# A nanobody against a Bacilli phosphoesterase

The target, a phosphoesterase from Bacilli (possibly one domain of it): MEKKIAIISDIHGNHSALEAVFKEIDADPTIEHIYCLGDLIGIGYETNKVLNLLLSHDNVSYVMGNHDEAIIDILAGREPYSRKKEKEHHEWIAAHLDRKYLPFLLSLPTTLSAEYNGKHLFLIHYHLDERGTFLPVDYEPTDKKLDFLYRASNADIVCFGHHHVIHHFKTKKRLYLNPGSLGCYHKPLASYTILTIGNRGEMNIVFREVPYENKEFLQGYIRLNVPDSDYFLKTFHGNQHLKYL

The starting binder, a 124-residue nanobody: DVQLVESGGGLVHPGGSLRLSCAASGRTSNINVMGWFRQAPGKDREFVAAIRWFRDKAYYADSVQGRFTISRDNDKNSVYLQMNSLKPEDTAVYYCAAHIPSYRGSPSYFFQYWGRGTQVTVSS

Backbone model:
Amino acid sequence: MEKKIAIISDIHGNHSALEAVFKEIDADPTIEHIYCLGDLIGIGYETNKVLNLLLSHDNVSYVMGNHDEAIIDILAGREPYSRKKEKEHHEWIAAHLDRKYLPFLLSLPTTLSAEYNGKHLFLIHYHLDERGTFLPVDYEPTDKKLDFLYRASNADIVCFGHHHVIHHFKTKKRLYLNPGSLGCYHKPLASYTILTIGNRGEMNIVFREVPYENKEFLQGYIRLNVPDSDYFLKTFHGNQHLKYL
Amino acid sequence: DVQLVESGGGLVHPGGSLRLSCAASGRTSNINVMGWFRQAPGKDREFVAAIRWFRDKAYYADSVQGRFTISRDNDKNSVYLQMNSLKPEDTAVYYCAAHIPSYRGSPSYFFQYWGRGTQVTVSS
């Protein structure tokens, strides 16, 4: 029997975008599971709403992203990786996060593996070095670079996020995909991916973009005095808030 | 299945120390997190400390920060909770817990395996 799963990533505290994607996913009963590739929180500020919506679904599995880790570190009294203004932002997010979610966040694994119709999926927020640290974002990825990074892997498909850009590479060894960012884009479109695995292991990937209303979300950065709002609105949302002035 | 066995509880005076141990056995290869929770009489079970297998990163509740240290055996199957500067408020049954990720079905974000608990009593 054909297997159909959804892959989402980099929600970044954007409840409005997540809600629109989940409405579309929930309308298709043939989608049996959702994989979230990390960065549930950080950057956006609708932290508790995002976590509540995610936990209202019992068919979602997660890996930990770097923003999730930083906020967890702060909540648990550890120094995060982030510095200066980014650290101030993470501290603001942590201060507004309901601590009841701490056990959930602590449980996020670094990687996941799954199998569908004989195909092995490997799920990770981003590529790691030998010490387990996320590599710097590669702005010019290639099939050769990815095959080198995963040369010891037996996965048939590697799913990753972090870059906020859709990736689709097929090599002799495997598929590589990045669904793009659900919550961060320069248009009011939320990204996710449908992966279909047929009975004989044939794989099909459909990248989706769901329109959503972003006015209140973008205006909330200023209304709530989110630290460094201008930077986040410019860098992660393409200054879309200026259209509403 | 994973079995967790706690040891090291006991009676101690305020200001004293105890070291709790938790040995994991069975299908332990995919453990993601192990940790300690505690439950005092008439109260809800509360988080104390956890250590993630990846990079051995430790996390603590505010009430124990600076007094308790969680650590992991190099052989990967045991965790320890060093409890220093103990207070009467630390009196509780301490439970070891473990989380193993699942790719579908059960919630992958809650601890699934629990020990029977070990009593820690801090009194004069």
């Amino acid at each position: 029997m054909e297997k159909k799963i959804a892959i989402i990533s980099d929600i970044h505290g954007n409840h409005s975008a997540l809600e629109a994607v989940f409405k579309e996913i929930d309308a298709d009963p043939t989608i049996e599971h959702i994989y979230c590739l990390g960065d549930l929180i950080g950057i956006g500020y609708e932290t508790n709403k995002v976590l509540n919506l995610l936990l209202s679904h019992d068919n979602v599995s997660y890996v930990m992203g770097n923003h999730d880790e930083a906020i967890i570190d702060i909540l648990a009294g550890r120094e995060p990786y982030s510095r200066k203004k980014e650290k101030e932002h993470h501290e603001w997010i942590a201060a507004h996060l309901d601590r009841k979610y701490l056990p959930f966040l602590l449980s996020l694994p670094t990687t996941l593996s799954a199998e569908y119709n004989g195909k092995h999926l490997f799920l990770i927020h981003y590529h790691l070095d030998e010490r387990g640290t996320f590599l710097p974002v590669d702005y010019e990825p290639t099939d050769k670079k990815l095959d080198f990074l995963y040369r010891a892997s037996n996965a048939d498909i590697v799913c990753f996020g972090h870059h906020h850009v859709i990736h689709h590479f097929k090599t002799k060894k495997r598929l590589y995909l990045n669904p793009g960012s659900l919550g961060c884009y320069h248009k009011p479109l939320a990204s996710y991916t449908i992966l279909t695995i047929g009975n004989r292991g044939e794989m099909n990937i459909v990248f989706r973009e769901v329109p959503y209303e972003n006015k209140e979300f973008l205006q909330g950065y200023i209304r709530l005095n989110v630290p460094d709002s201008d930077y986040f609105l410019k860098t992660f949302h393409g200054n879309q808030h200026l259209k509403y002035l | 299945d994973v079995q967790l066995v706690e040891s090291g509880g006991g009676l101690v005076h305020p200001g004293g120390s105890l070291r709790l141990s938790c040995a994991a056995s069975g299908r332990t290869s995919n453990i993601n997190v192990m940790g300690w929770f505690r439950q005092a009489p008439g109260k809800d079970r509360e988080f104390v400390a956890a250590i993630r297998w990846f990079r051995d990163k430790a996390y603590y509740a505010d009430s124990v920060q600076g007094r308790f240290t969680i650590s992991r055996d190099n052989d990967k199957n045991s965790v320890y909770l060093q409890m220093n500067s103990l207070k009467p408020e630390d009196t509780a049954v301490y439970y070891c817990a473990a989380h193993i990720p699942s790719y579908r079905g059960s919630p992958s974000y809650f601890f699934q395996y629990w020990g029977r608990g070990t009593q820690v009593t801090v009194s004069s």

The site combines target helices, including E69, D73 and L106, with strand residues such as Y35 and S61 and nearby loops. Numbering runs sequentially along each chain, not by an antibody scheme. Nothing here is measured: structures and binding effects alike are computational predictions.

## K57W

Q: Might K57W make this nanobody a weaker binder?

A: Yes, it is predicted to be weaker. Binder K57, in CDR2, forms salt bridges with target E69 and D73, despite lying near the positive R78. With tryptophan, the binder cannot be placed reliably. A bulky neutral ring probably suits this acidic patch poorly, so lysine stays.

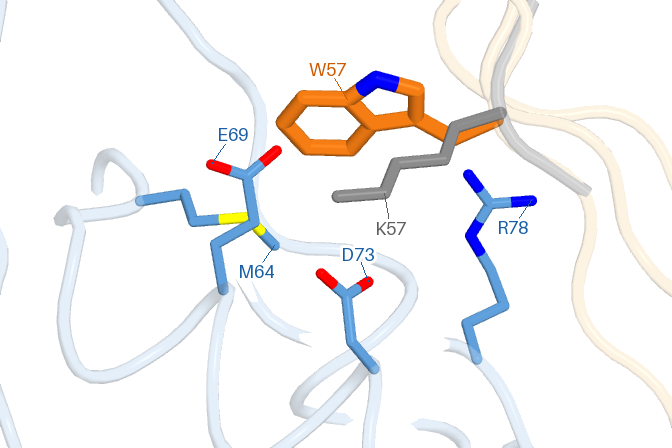
K57W overlaid on the earlier pose, with the old side chain gray, the new one orange, and target M64, E69, D73 and R78 blue. In every panel, a dashed line is a polar contact in that particular model; a bond that most other predictions lack is treated as absent in the text.

## R52H/S108T/F110L

Q: Is R52H/S108T/F110L worth synthesizing for tighter binding?

A: No, it is expected to bind worse. Binder R52, in CDR2, lies against target M64 and hydrogen-bonds to T110 and the backbone of L106 and L108. In the binder's CDR3, S108 has no steady partner and F110 only grazes target S107. The variant's pose is uncertain. Histidine may lack arginine's reach, but the mutations cannot be judged separately.

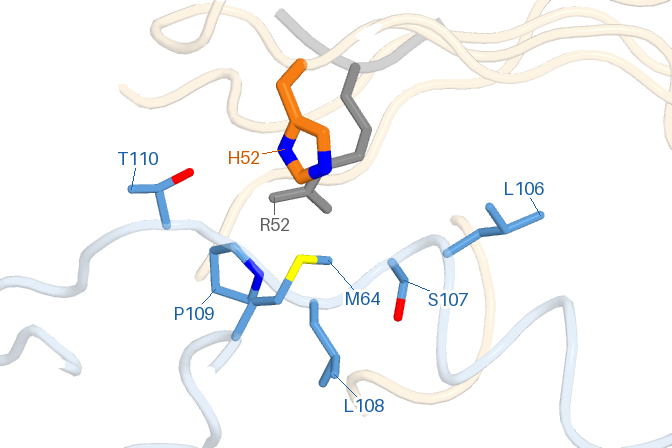
R52H near target M64, L106, L108 and T110.

## R55H

Q: Does the nanobody bind better with R55H?

A: No, the prediction is worse. Binder R55, in CDR2, forms a salt bridge with target E69 and a hydrogen bond to the G132 backbone. Histidine leaves no dependable pose, perhaps because a shorter, mostly neutral ring cannot replace a long, flexible cation beside this loop.

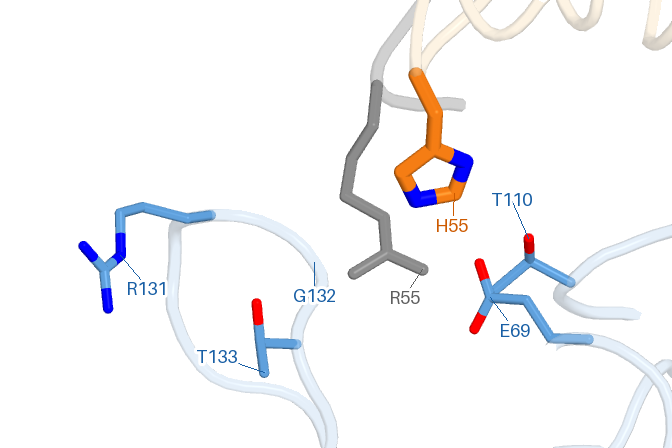
R55H near target E69, R131, G132 and T133.

## N32E/F54E/Y103R

Q: Would N32E/F54E/Y103R weaken binding?

A: Yes, in the model. Binder N32, in CDR1, hydrogen-bonds to the target's S107 backbone and touches P109. Binder F54, in CDR2, rests on target T110 and G132, while Y103, in CDR3, makes backbone hydrogen bonds to target H33, Y35 and S61. The variant finds no clear placement. Charges are costly to bury, which may matter, but no single mutation can be blamed.

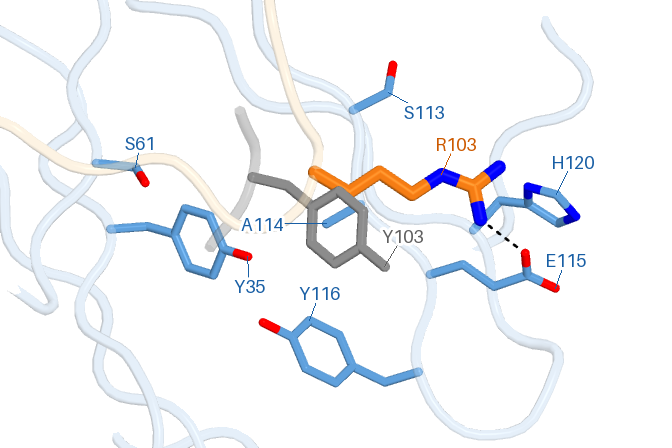
Y103R near target Y35, S61, A114 and E115.

## V33S/R52Q/R104N

Q: If the goal is tighter binding, is V33S/R52Q/R104N worth making?

A: No, its predicted binding is poorer. Binder V33, in CDR1, only brushes target L106 and S107. The other mutations remove binder R52, with its hydrogen bonds, and CDR3's R104, which forms a salt bridge with target E32. Losing both long cations could explain the unresolved pose, though their shares are unknown.

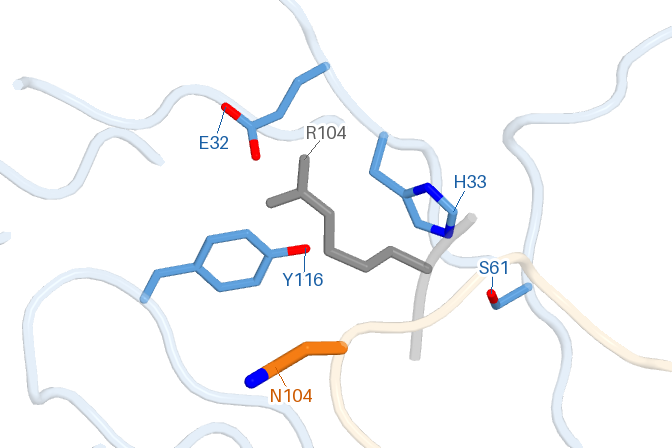
R104N overlaid on the earlier pose, near target E32, H33, S61 and Y116.

## Y59I

Q: Does Y59I improve binding?

A: No, computed binding worsens. Binder Y59, in CDR2, nestles against target I72, A76, R78 and L106. Isoleucine is also hydrophobic, yet gives no trustworthy pose. This patch seems to need the breadth and reach of an aromatic ring.

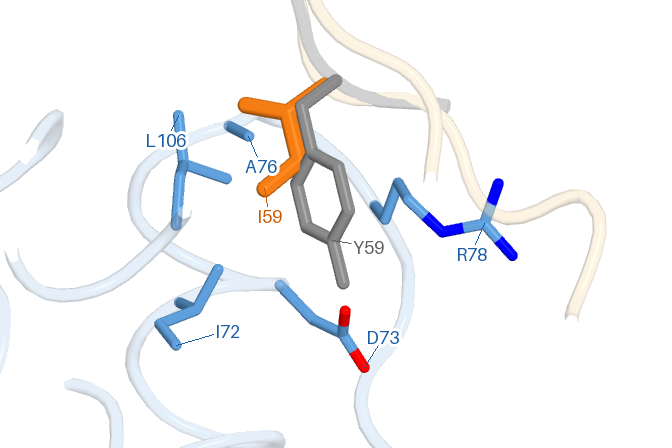
Y59I overlaid on the earlier pose, near target I72, A76, R78 and L106.

## S102L/R104S/S108L

Q: Could S102L/R104S/S108L make a weaker binder?

A: Yes, that is the prediction. All lie in the binder's CDR3, where S102 makes a backbone hydrogen bond to target S61, R104 pairs with target E32, and S108 has no lasting contact. The variant's placement is doubtful. The lost charge or the added leucine bulk could be responsible.

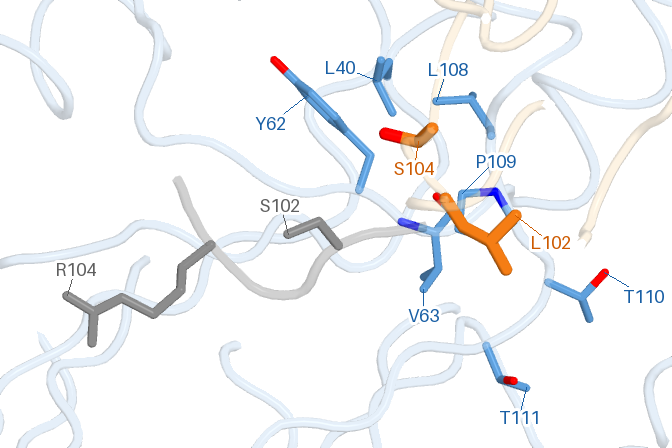
R104S and S102L overlaid on the earlier pose, with target Y62, V63, L108 and P109.

## F54Y/Y59I/S102G

Q: Does F54Y/Y59I/S102G merit synthesis as a tighter binder?

A: No, it is expected to bind less well, and its pose is unsettled. Binder F54 gains a hydroxyl where it met target T110 and G132, and binder S102, bonded to target S61, becomes a flexible glycine. Y59I is already unfavorable alone, so this says little about its companions.

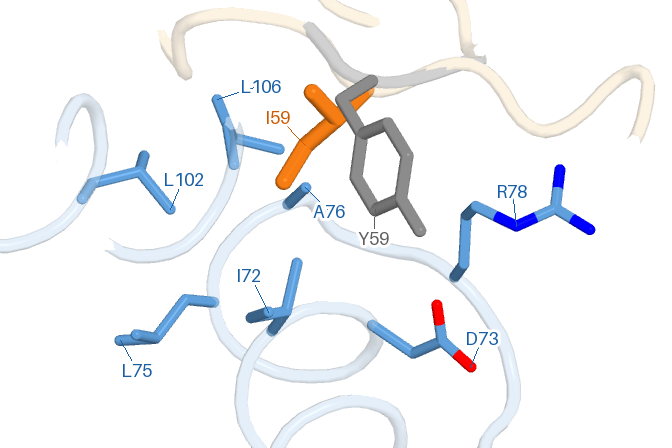
Y59I overlaid on the earlier pose, near target I72, L75, A76 and L106.

## K57N/Y59E/Y109R

Q: Is binding better with K57N/Y59E/Y109R?

A: No, it is modelled as worse, with no convincing pose. Binder Y109, in CDR3, has no steady contact to lose. However, K57N removes the charge facing target E69 and D73, and Y59E puts an acid by target I72 and L106. Both plausibly hurt, as other substitutions at those binder positions do.

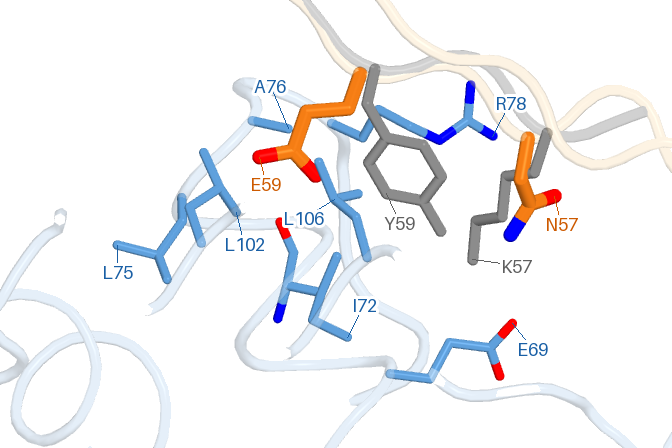
Y59E and K57N overlaid on the earlier pose, with target E69, I72, R78 and L106.

## N32D/R52F/Y109F

Q: Might N32D/R52F/Y109F loosen the nanobody's grip?

A: Yes, predicted binding falls and the pose is unreliable. Binder N32 and R52 both hydrogen-bond to the target backbone across L106 to L108, whereas binder Y109 is unengaged. Aspartate and phenylalanine side chains cannot donate such bonds, a possible but unisolated cause. The starting sequence remains the best design so far.

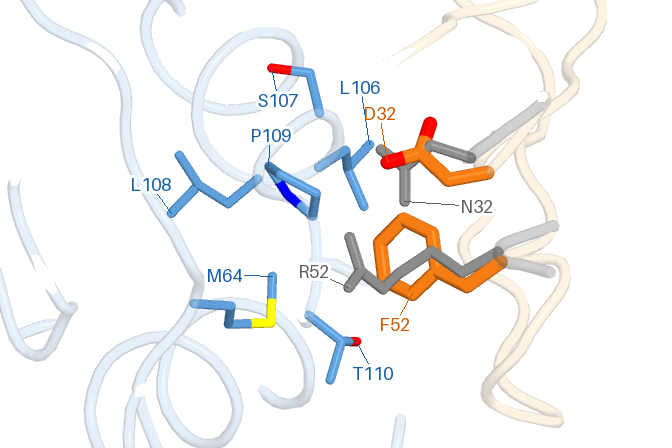
R52F and N32D with target M64, L106, S107, L108 and T110.

## F110Y

Q: Is F110Y worth synthesizing for tighter binding?

A: Yes, likely so: predicted binding improves. Binder F110 only skims target S107, but tyrosine settles against target P103 and F104. Elsewhere, binder Y103 gains contact with target E115, while backbone hydrogen bonds from binder S102 to target S61 and binder Y103 to target H33 disappear. Better ring packing may outweigh those losses, though the hydroxyl's role is unclear. F110Y is carried forward.

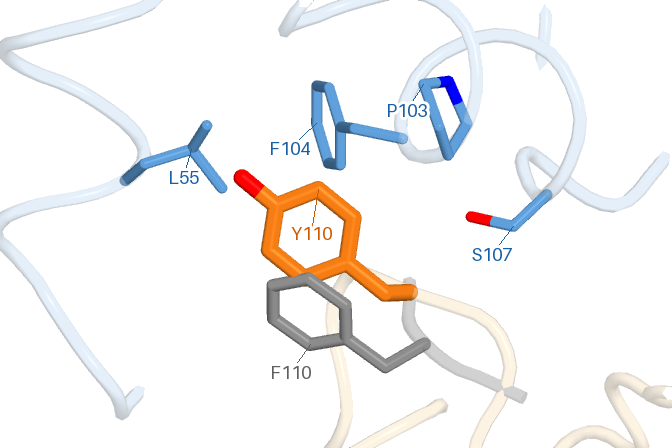
F110Y near target L55, P103, F104 and S107.

## R55Y

Q: Does R55Y improve on the best design so far?

A: No, it is predicted to bind far worse, without a credible pose. In the F110Y design, binder R55 makes only glancing contact with target R131, G132 and T133, so the contacts do not explain so large a drop. As with histidine, charge or flexibility may be missed.

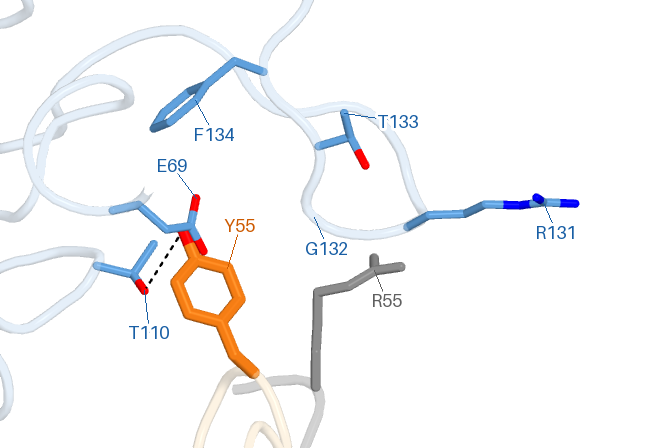
R55Y near target E69, R131, G132 and T133.

## R104Y

Q: Would R104Y make this a weaker binder?

A: Yes, far weaker by prediction. Binder R104 now forms a salt bridge with target E32, makes a backbone hydrogen bond to Y35 and leans on Y116. Tyrosine leaves the pose undetermined. Every variant lacking this arginine fares worse, suggesting that its charge and length matter. F110Y remains the best design so far.

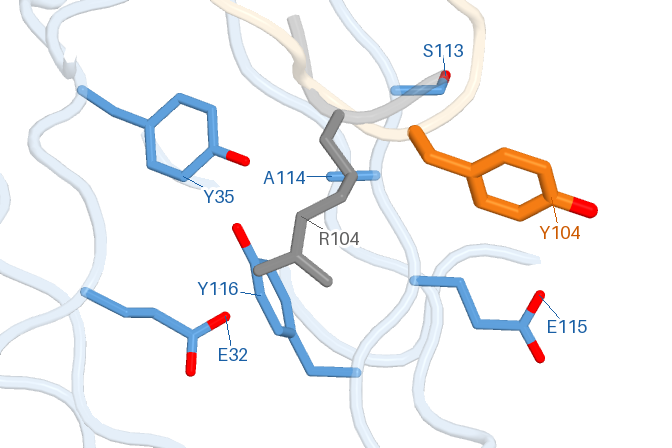
R104Y near target E32, Y35, E115 and Y116.

## Y103S

Q: Is Y103S worth making if tighter binding is the aim?

A: Yes, it is expected to bind far better. Binder Y103 lies against target A114 and E115. Serine keeps the A114 contact, hydrogen-bonds to the S113 backbone, and bonds through its own backbone to H33 and Y35. Binder S102 also regains its bond to target S61.

A small polar side chain probably lets CDR3 sit closer to the target's strands. The gain comes despite lost contacts between binder N32 and target P109, binder Y59 and target D73, and binder H99 and target S107. Y103S joins F110Y.

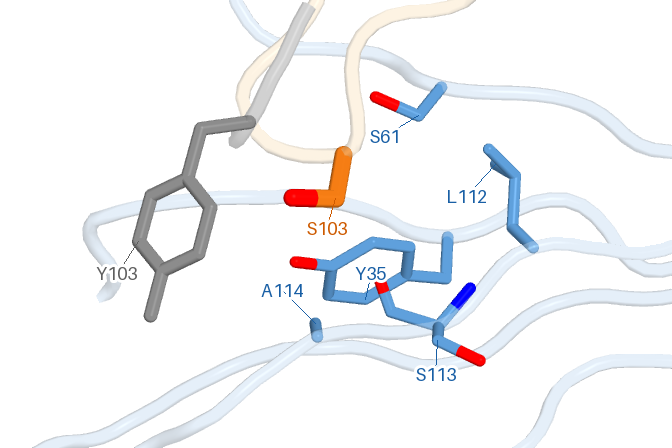
Y103S, with the old binder overlaid on the new pose, near target Y35, S61, S113 and A114.

## W53Y/A58P/G105T

Q: Does the nanobody bind better with W53Y/A58P/G105T?

A: Yes, computed binding is better. In the binder's CDR2, position 53 has no steady contact either way, and P58 keeps alanine's backbone hydrogen bond to target R78. In CDR3, G105 merely grazes target H33, D58 and S61, whereas T105 makes a backbone hydrogen bond to S61.

Binder R52 shifts from target M64 to I72 and L106, and framework F47 gains target P103. Binder F54 leaves target T110, and binder K57's charge no longer crowds target R78. Proline and threonine may stiffen their loops, but no mutation can take individual credit. All three are kept.

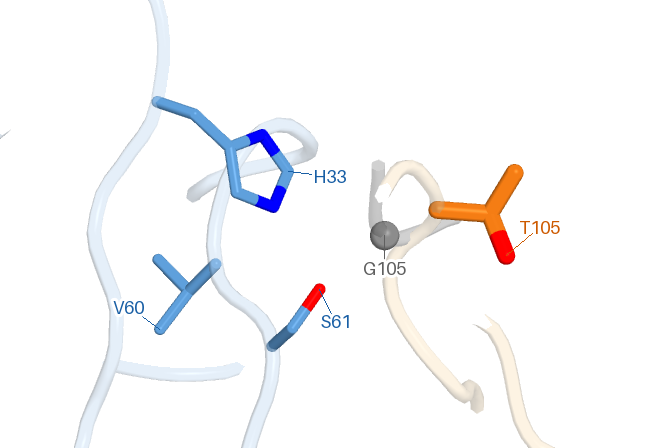
G105T near target H33, V60 and S61.

## The resulting design

The best design overall carries W53Y/A58P/Y103S/G105T/F110Y. It has a confidently modelled interface and is predicted to bind far better than the start.

Its sequence: DVQLVESGGGLVHPGGSLRLSCAASGRTSNINVMGWFRQAPGKDREFVAAIRYFRDKPYYADSVQGRFTISRDNDKNSVYLQMNSLKPEDTAVYYCAAHIPSSRTSPSYYFQYWGRGTQVTVSS

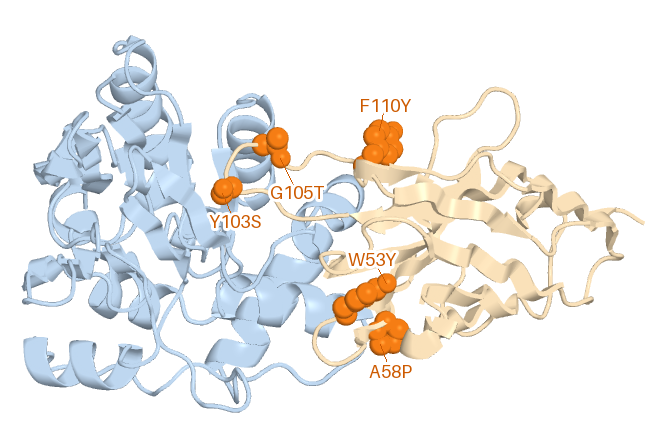
The whole final complex, with the target pale blue, the binder pale orange, and side chains that differ from the start as orange spheres.

## What this target wants

In CDR2, the predictions favor a long cation at binder 57, facing target E69 and D73, and an aromatic ring at binder 59, against target I72, A76 and L106. They also favor keeping binder R55 by the target's R131 to T133 loop, and binder R52, which finally pairs with target E69, although R52 is only ever changed alongside other residues.

In CDR3, they favor small, polar serine at binder 103, within a stretch whose backbone bonds to target H33, Y35 and S61. Arginine is preferred at binder 104, ending against target Y116, and tyrosine over phenylalanine at binder 110. Framework F47 on target P103 and L106, and framework D62 paired with target R99, support the modelled interface but are untested.

The predictions argue against replacing the cations at binder 55, 57 or 104 with rings, trading away the ring at 59, or keeping a bulky tyrosine at 103.